Antibody side chains at a mixed polar and hydrophobic site on a DUF3617 protein

A surface that mixes exposed hydrocarbon, charged groups and open backbone poses a chemical problem: a binder must cover the oily parts while compensating any polar groups that it strips of water. The target here, a DUF3617 family protein from Burkholderiales, presented such a surface across several strands and adjoining loops, and variants of an antibody Fv were compared against it. All structures and changes in binding were computational predictions, not experimental observations.

Target sequence: MLISFSYKVVAVALMATFTSVSQAQEVGSLWQLHVQDLKRVTKVEATIRFANDADAESCMAGKWSKIVVEATAVKDEKFFPLAEPLAYKVNQGEVTLGRTQVCDGYLFLSGKSDASDIQGAFNAVSIMGIQRLGYFSLKRVR

Starting Fv: VH: QVQLQESGPGLVKPSQTLSLTCSFSGFSDSKRSLVLGWIRQPSGKGLEWLAHISWNDSTAYNPSLKSRLTISKDTSKNQVSLKITSVTAADTAVYFCAHLNMEYFPIDYWGQGTLVTVSS VL: DIQMTQSTSSLSASVGDRVTITCRASQSIYDFLNWYQQKPGKAVKLLIYYADRLQSGVPSRFSGSGSGTDYTLTISSLQQEDFATYFCQQNYSVPLTFGQGTKLEIK

A model of the two together, with the target as the first chain:
Amino acid sequence: MLISFSYKVVAVALMATFTSVSQAQEVGSLWQLHVQDLKRVTKVEATIRFANDADAESCMAGKWSKIVVEATAVKDEKFFPLAEPLAYKVNQGEVTLGRTQVCDGYLFLSGKSDASDIQGAFNAVSIMGIQRLGYFSLKRVR
Amino acid sequence: QVQLQESGPGLVKPSQTLSLTCSFSGFSDSKRSLVLGWIRQPSGKGLEWLAHISWNDSTAYNPSLKSRLTISKDTSKNQVSLKITSVTAADTAVYFCAHLNMEYFPIDYWGQGTLVTVSS
Amino acid sequence: DIQMTQSTSSLSASVGDRVTITCRASQSIYDFLNWYQQKPGKAVKLLIYYADRLQSGVPSRFSGSGSGTDYTLTISSLQQEDFATYFCQQNYSVPLTFGQGTKLEIK
Repeated sequence: MLISFSYKVVAVALMATFTSVSQAQEVGSLWQLHVQDLKRVTKVEATIRFANDADAESCMAGKWSKIVVEATAVKDEKFFPLAEPLAYKVNQGEVTLGRTQVCDGYLFLSGKSDASDIQGAFNAVSIMGIQRLGYFSLKRVR
Repeated sequence: QVQLQESGPGLVKPSQTLSLTCSFSGFSDSKRSLVLGWIRQPSGKGLEWLAHISWNDSTAYNPSLKSRLTISKDTSKNQVSLKITSVTAADTAVYFCAHLNMEYFPIDYWGQGTLVTVSS
Repeated sequence: DIQMTQSTSSLSASVGDRVTITCRASQSIYDFLNWYQQKPGKAVKLLIYYADRLQSGVPSRFSGSGSGTDYTLTISSLQQEDFATYFCQQNYSVPLTFGQGTKLEIK
């Protein structure tokens, strides 16, 4: 009698928990970044951290947070400049990493947010349109 | 809260210059990402992009019309303007002010449009 | 210039139907394809950007798909208010260009 009642209540509670799951990037998490050209050749390889400083400047609207570049293993500054400040935003399950100070020729990485492995596109936008420059991946280190 | 409002002459005679103005407000983007432009639609026809201008006054024009078009903005008045010289009946259309979002670059807001008729 | 072709100029469908509208680009546009809805007397409305991203405030019955040169707008269950003309548009490069439009008529 009591066991049957308890199982019914638990089943209803479990159904209620499926309605709202946030897919935000974990703040402070450490990731291996690869930025690749259209032939998937890695041109930039770095370790980055998603910081919780939600007052980062950005070219784009919304609330942006800082990215800290912890280390670089491969860098092609002409392809994707890591020496320039980067910020990130998560909106509707999409993560965007972008420049904060150079807004004409805006370079950004965008992909579906995930807890451990993000794959996505590397694009540039200018007054003349938007170009696919390559791809990127982020794999969580810890 | 975003607003785009076109203002135009309604009627223009052939060979004259068509001048359009758009008042814009309510955009939360940074002044370093603002892109505004103009689209037109002749009656019963498709949409034609004309021009757009960025926050730093960089411009792009439809090449088929480039010699006749001038886009400009006045940020102190929150206005973007378009001039089309030497108009003909082919320039009769509804003219839309547009906001382009630099993230993925869609036209994410359109004005209601203003009809301009070119007739003698 | 990149030409956008909507081969169907007019469709008739009933409320509750699943409707698809197709769009073809003259070259690969890397998913830089947007869909717009135009109704008489109303501002043009962005529905879908980047081929498959739903604009904020657009009902979830609208979806986009495709890649390369071939793209599709789908309305999963047609509603009375969906009577409109639908345009695809590429923003890969200027001149920004639109398809000719597909008029959706509710029968």

Residues were numbered sequentially along each chain, not by an antibody scheme. Those labelled heavy or light belonged to the antibody, and all others to the target. Each mutant was built on and compared with the template, the best design up to that point.

Heavy Arg32Thr was predicted to bind far more weakly than the starting Fv. The arginine, in CDR-H1, had rested against the target's Cys103, whereas the mutant could not be placed reliably on the target. Threonine may have lacked the reach for this loop, and the swap was discarded.

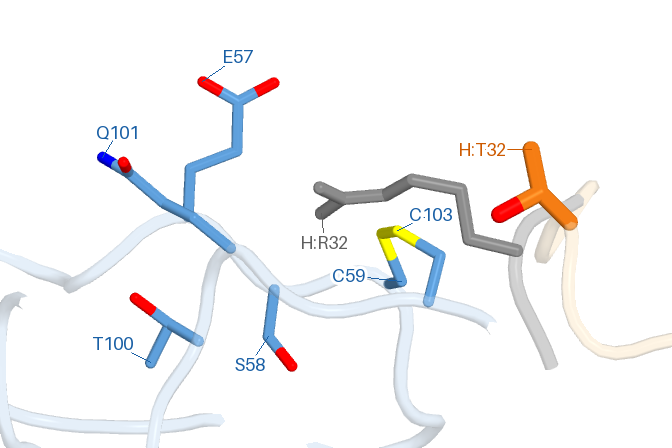
Heavy Arg32Thr is shown with target Glu57, Ser58, Cys59, Thr100, Gln101 and Cys103, the old side chain in gray, the new in orange and the target residues in blue. The close-ups each come from a single predicted structure, whose polar contacts are dashed; a bond that most other predictions lack is treated as absent in the text.

Heavy Ser54Thr, in CDR-H2, also gave a much poorer predicted binder. Serine had only grazed Ile127, and no dependable binding geometry emerged with threonine. The added methyl group might have crowded the loop, but so slight a contact did not explain the loss.

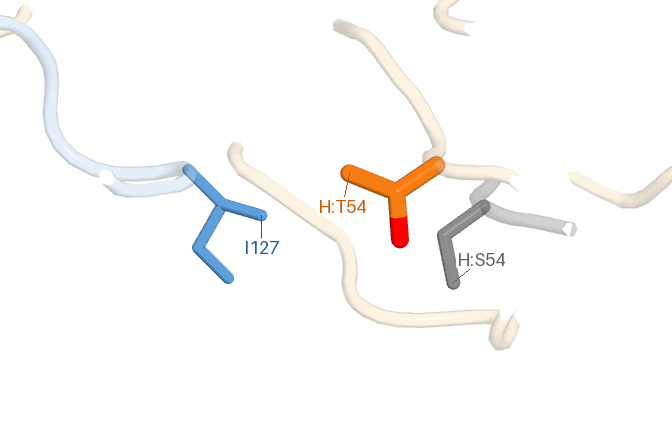
Heavy Ser54Thr is shown beside target Ile127.

For light Arg53Tyr, in CDR-L2, the predicted effect was strongly negative. Arginine had formed a salt bridge with Glu94, which neutral tyrosine could not reproduce. The charge pair was plausibly important, although the mutant's position on the target was uncertain. The starting Fv remained the template.

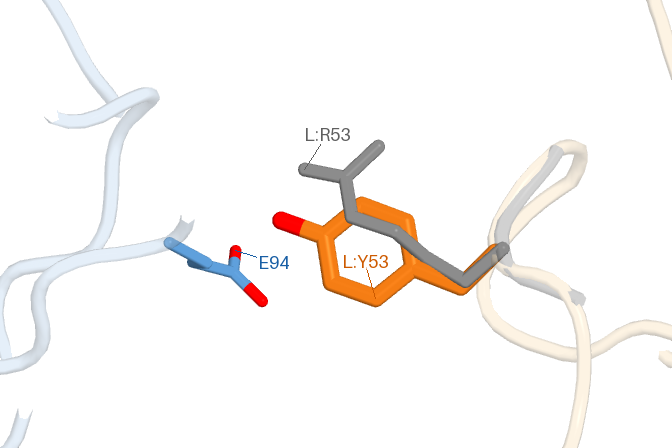
Light Arg53Tyr is shown near target Glu94, with the mutant laid onto the template's pose.

Light Tyr30Asp was predicted to boost binding greatly, and became the template. This CDR-L1 position kept its backbone hydrogen bond to Arg132 but gave up the ring's packing against it. Neighbouring light Asp31 gained a salt bridge to Arg132 and heavy Phe105 reached Ile127, although light Arg53 came near the similarly charged Lys112. A smaller, acidic residue probably suited the surroundings of Arg132, even without forming the bridge itself.

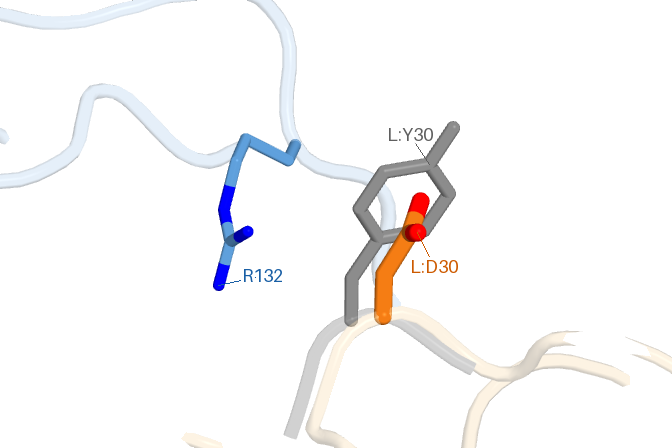
Light Tyr30Asp is shown with target Arg132.

Heavy Ser58Lys + light Tyr50Asn was a better predicted binder, and both swaps were carried forward. In CDR-H2, lysine preserved the packing against Ile127 and added a salt bridge to Asp104, a fitting use of its hydrocarbon stem and charged tip. In CDR-L2, asparagine lost tyrosine's hydrogen bond to Arg132 and found no lasting partner. Elsewhere, heavy Arg32 gained a hydrogen bond to the backbone of target Ser58, and heavy Glu103 met Phe108. The new bridge may have helped, but the swaps were not tested separately.

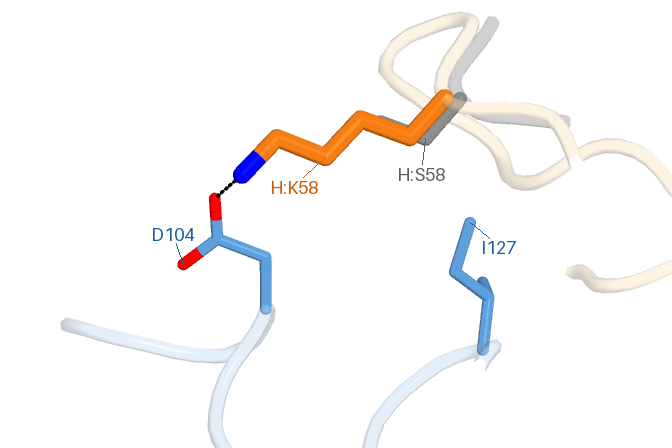
Heavy Ser58Lys is shown with target Asp104 and Ile127.

With heavy Glu103Leu, in CDR-H3, the Fv was predicted to bind more tightly. Glutamate had made a salt bridge to Lys89 and a hydrogen bond to Thr96 while touching Phe108. Leucine surrendered both polar links and lay against Met60 and Phe108. Those links perhaps had not repaid the cost of desolvating a carboxylate beside such hydrophobic residues. This mutant became the template.

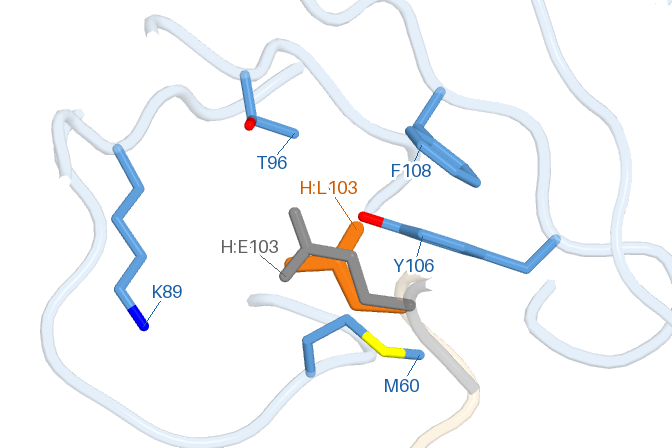
Heavy Glu103Leu is shown among target Met60, Lys89, Thr96, Tyr106 and Phe108.

Heavy Lys58Val + light Phe32Met was predicted to diminish binding sharply and was set aside. Valine still touched Ile127 but could not pair with Asp104. Methionine, in CDR-L1, retained contact with Ile130, Gln131 and Arg132 but not Asn123. Although heavy Leu103 gained contact with Thr96, heavy Phe105 left Gly129 and light Tyr92 lost its backbone hydrogen bond with Ile130. Either swap, or both, could have been responsible.

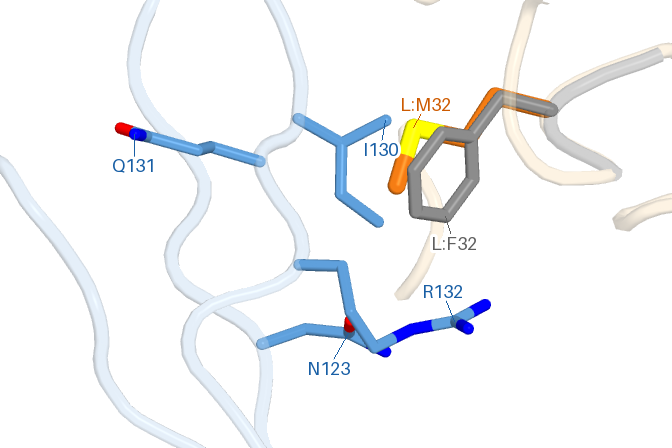
Light Phe32Met is shown with target Asn123, Ile130, Gln131 and Arg132.

Light Ser93Tyr, in CDR-L3, left predicted binding essentially unchanged. Serine had only brushed Met128 and Gly129, whereas tyrosine leaned on Met128. The extra packing apparently brought no net benefit, and the template kept serine.

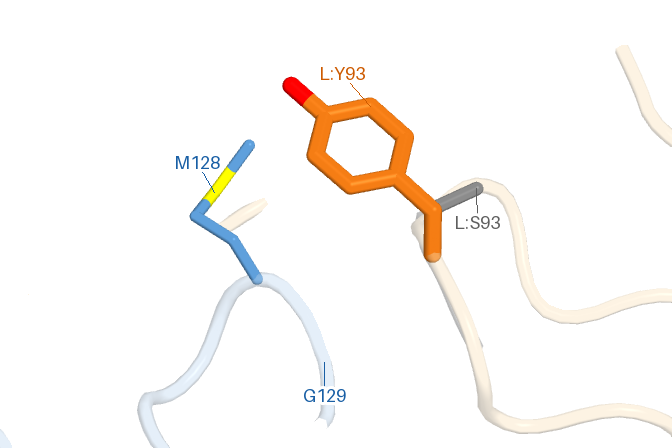
Light Ser93Tyr is shown beside target Met128 and Gly129.

Heavy Trp55Lys + heavy Phe105Asn made a far poorer predicted binder. The CDR-H2 tryptophan had covered Cys103 and Asp104, but lysine made no persistent contact. In CDR-H3, phenylalanine had spanned Val125, Ile127 and Gly129; asparagine kept only Val125 and added a hydrogen bond to the Ser126 backbone. Hydrogen bonds also disappeared between heavy Arg32 and target Ser58, heavy Asn56 and Asp104, and light Asn91 and Ile130. The loss of aromatic surface probably loosened the wider interface, though each ring's share was unresolved.

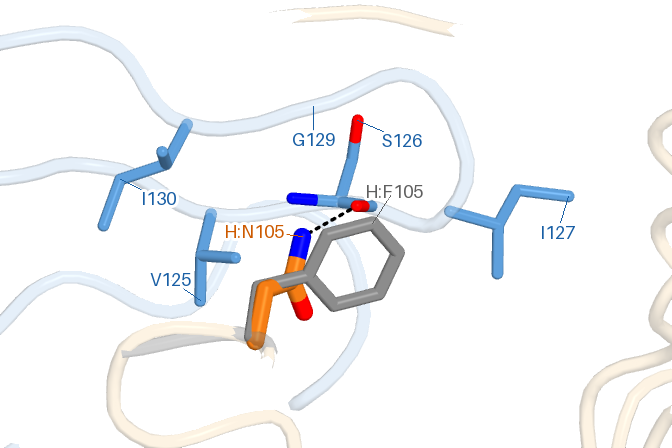
Heavy Phe105Asn is shown with target Val125, Ser126, Ile127, Gly129 and Ile130.

The predicted effect of heavy Tyr104Phe was roughly neutral. Removing the hydroxyl from this CDR-H3 residue eliminated hydrogen bonds to Glu94 and Ser110, while the ring stayed against Phe108 and Ser110. The bonds therefore seemed dispensable, perhaps because water served those groups equally well. Tyrosine was retained.

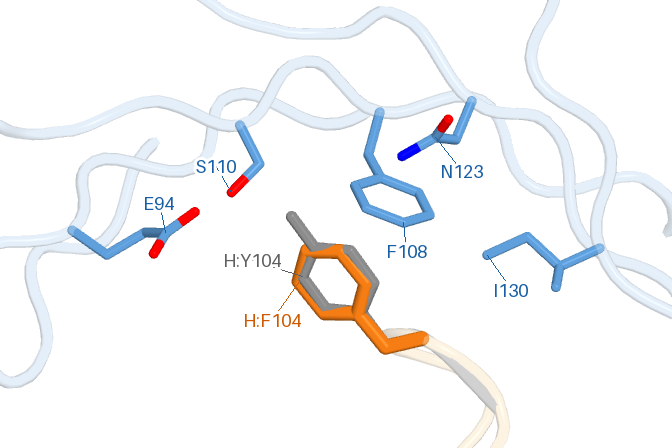
Heavy Tyr104Phe is shown with target Glu94, Phe108, Ser110, Asn123 and Ile130.

Light Val94Phe, in CDR-L3, was predicted to bind more weakly than the template. Valine had both packed against Met128 and shared a backbone hydrogen bond with it; phenylalanine touched Met128 and Gly129 but lost that bond. Heavy Tyr104 also lost its hydrogen bonds, and light Phe32 its contact with Asn123. New packing of heavy Ser54 against Ile127 and a salt bridge from light Asp30 to Arg132 evidently did not compensate. The bulkier ring may have disturbed the backbone alignment.

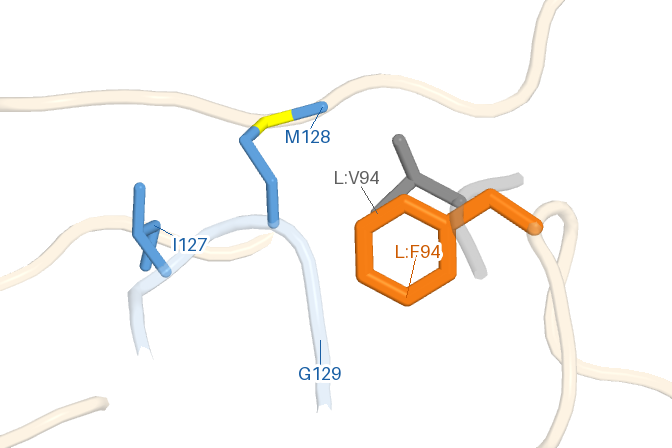
Light Val94Phe is shown with target Ile127, Met128 and Gly129.

Light Phe32Pro had a negative predicted effect. The aromatic ring had extended over Asn123, Ile130, Gln131 and Arg132, whereas proline reached only Ile130, and heavy Tyr104 no longer packed against Ser110. Reduced coverage of these strands was a likely cause, possibly compounded by proline's constraint on CDR-L1.

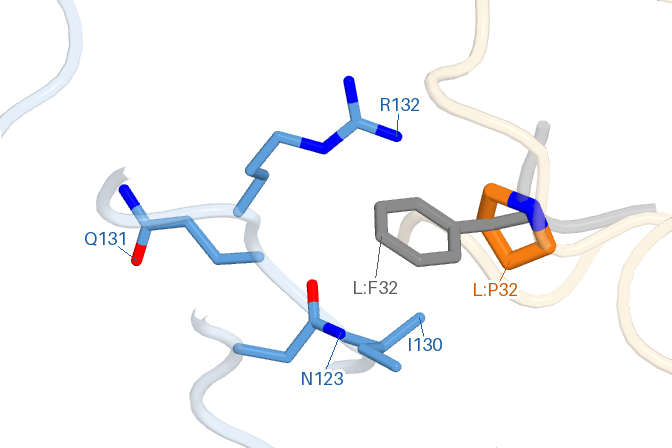
Light Phe32Pro is shown with target Asn123, Ile130, Gln131 and Arg132.

Heavy Arg32Asn + heavy Met102Ser was predicted to diminish binding. In this template, the arginine formed a salt bridge with Glu57, hydrogen-bonded to the backbones of target Ser58 and Thr100, and lay against Cys59 and Cys103. Asparagine kept only Cys103. The CDR-H3 methionine had touched Met60, Val125 and Ser126, of which serine kept only Met60. Heavy Ser30 gained a hydrogen bond to the Cys59 backbone and heavy Leu103 reached Thr96 and Tyr106, but heavy Lys58 and heavy Tyr104 lost packing against Ile127 and Ser110, respectively. Shorter reach plausibly explained the decline, although neither swap could be singled out.

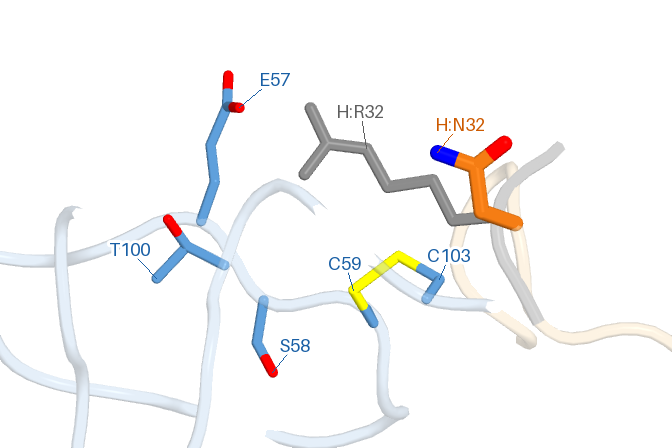
Heavy Arg32Asn is shown with target Glu57, Ser58, Cys59, Thr100 and Cys103.

Heavy Asp29Leu, in CDR-H1, was predicted to bind about as tightly as the template and was not adopted. Aspartate had touched Met60 and Ala61 and hydrogen-bonded to the Ala61 backbone, whereas leucine held no stable contact. Those interactions thus appeared to contribute little overall.

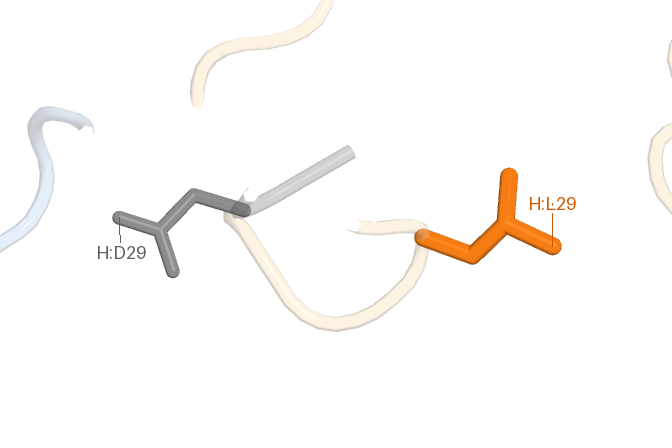
Heavy Asp29Leu is shown with the template laid onto the mutant's pose and no target residue near enough to be drawn.

The best design overall carried heavy Ser58Lys + heavy Glu103Leu + light Tyr30Asp + light Tyr50Asn, and was predicted to bind far more tightly than the starting Fv.

Final Fv: VH: QVQLQESGPGLVKPSQTLSLTCSFSGFSDSKRSLVLGWIRQPSGKGLEWLAHISWNDKTAYNPSLKSRLTISKDTSKNQVSLKITSVTAADTAVYFCAHLNMLYFPIDYWGQGTLVTVSS VL: DIQMTQSTSSLSASVGDRVTITCRASQSIDDFLNWYQQKPGKAVKLLIYNADRLQSGVPSRFSGSGSGTDYTLTISSLQQEDFATYFCQQNYSVPLTFGQGTKLEIK

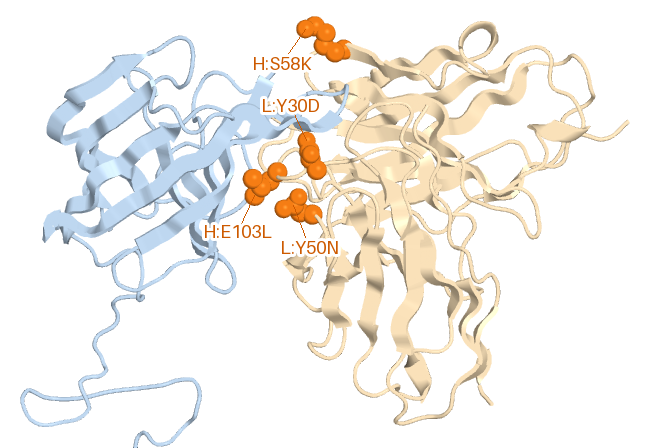
The whole final complex is shown with the target in pale blue, the antibody in pale orange and the side chains that differ from the start as orange spheres.

Taken together, the predictions favored a hydrophobic CDR-H3, with heavy Met102, heavy Leu103, an aromatic ring at heavy 104 and heavy Phe105 covering Met60, Phe108, Val125 and Ile127. Broad rings at heavy Trp55 and light Phe32 extended this cover, while light Asn91, light Tyr92 and a compact light Val94 paired with the backbone of Ile130 and Met128. Around these contacts, the favored designs offered complementary charges: heavy Arg32 for Glu57, heavy Lys58 for Asp104, light Arg53 for Glu94, and an acidic CDR-L1 near Arg132. Heavy positions 55, 58, 102 and 105 were, however, varied only in paired swaps.

The predictions disfavored glutamate at heavy 103, threonine at heavy 54, bulky rings at light 30 and light 94, a short side chain at heavy 32, and removal of the charge at light 53 or the aromatic ring at light 32. They were largely indifferent to the swaps tried at heavy 29, heavy 104 and light 93, suggesting that a side chain's match to its surroundings mattered more than simply adding contacts.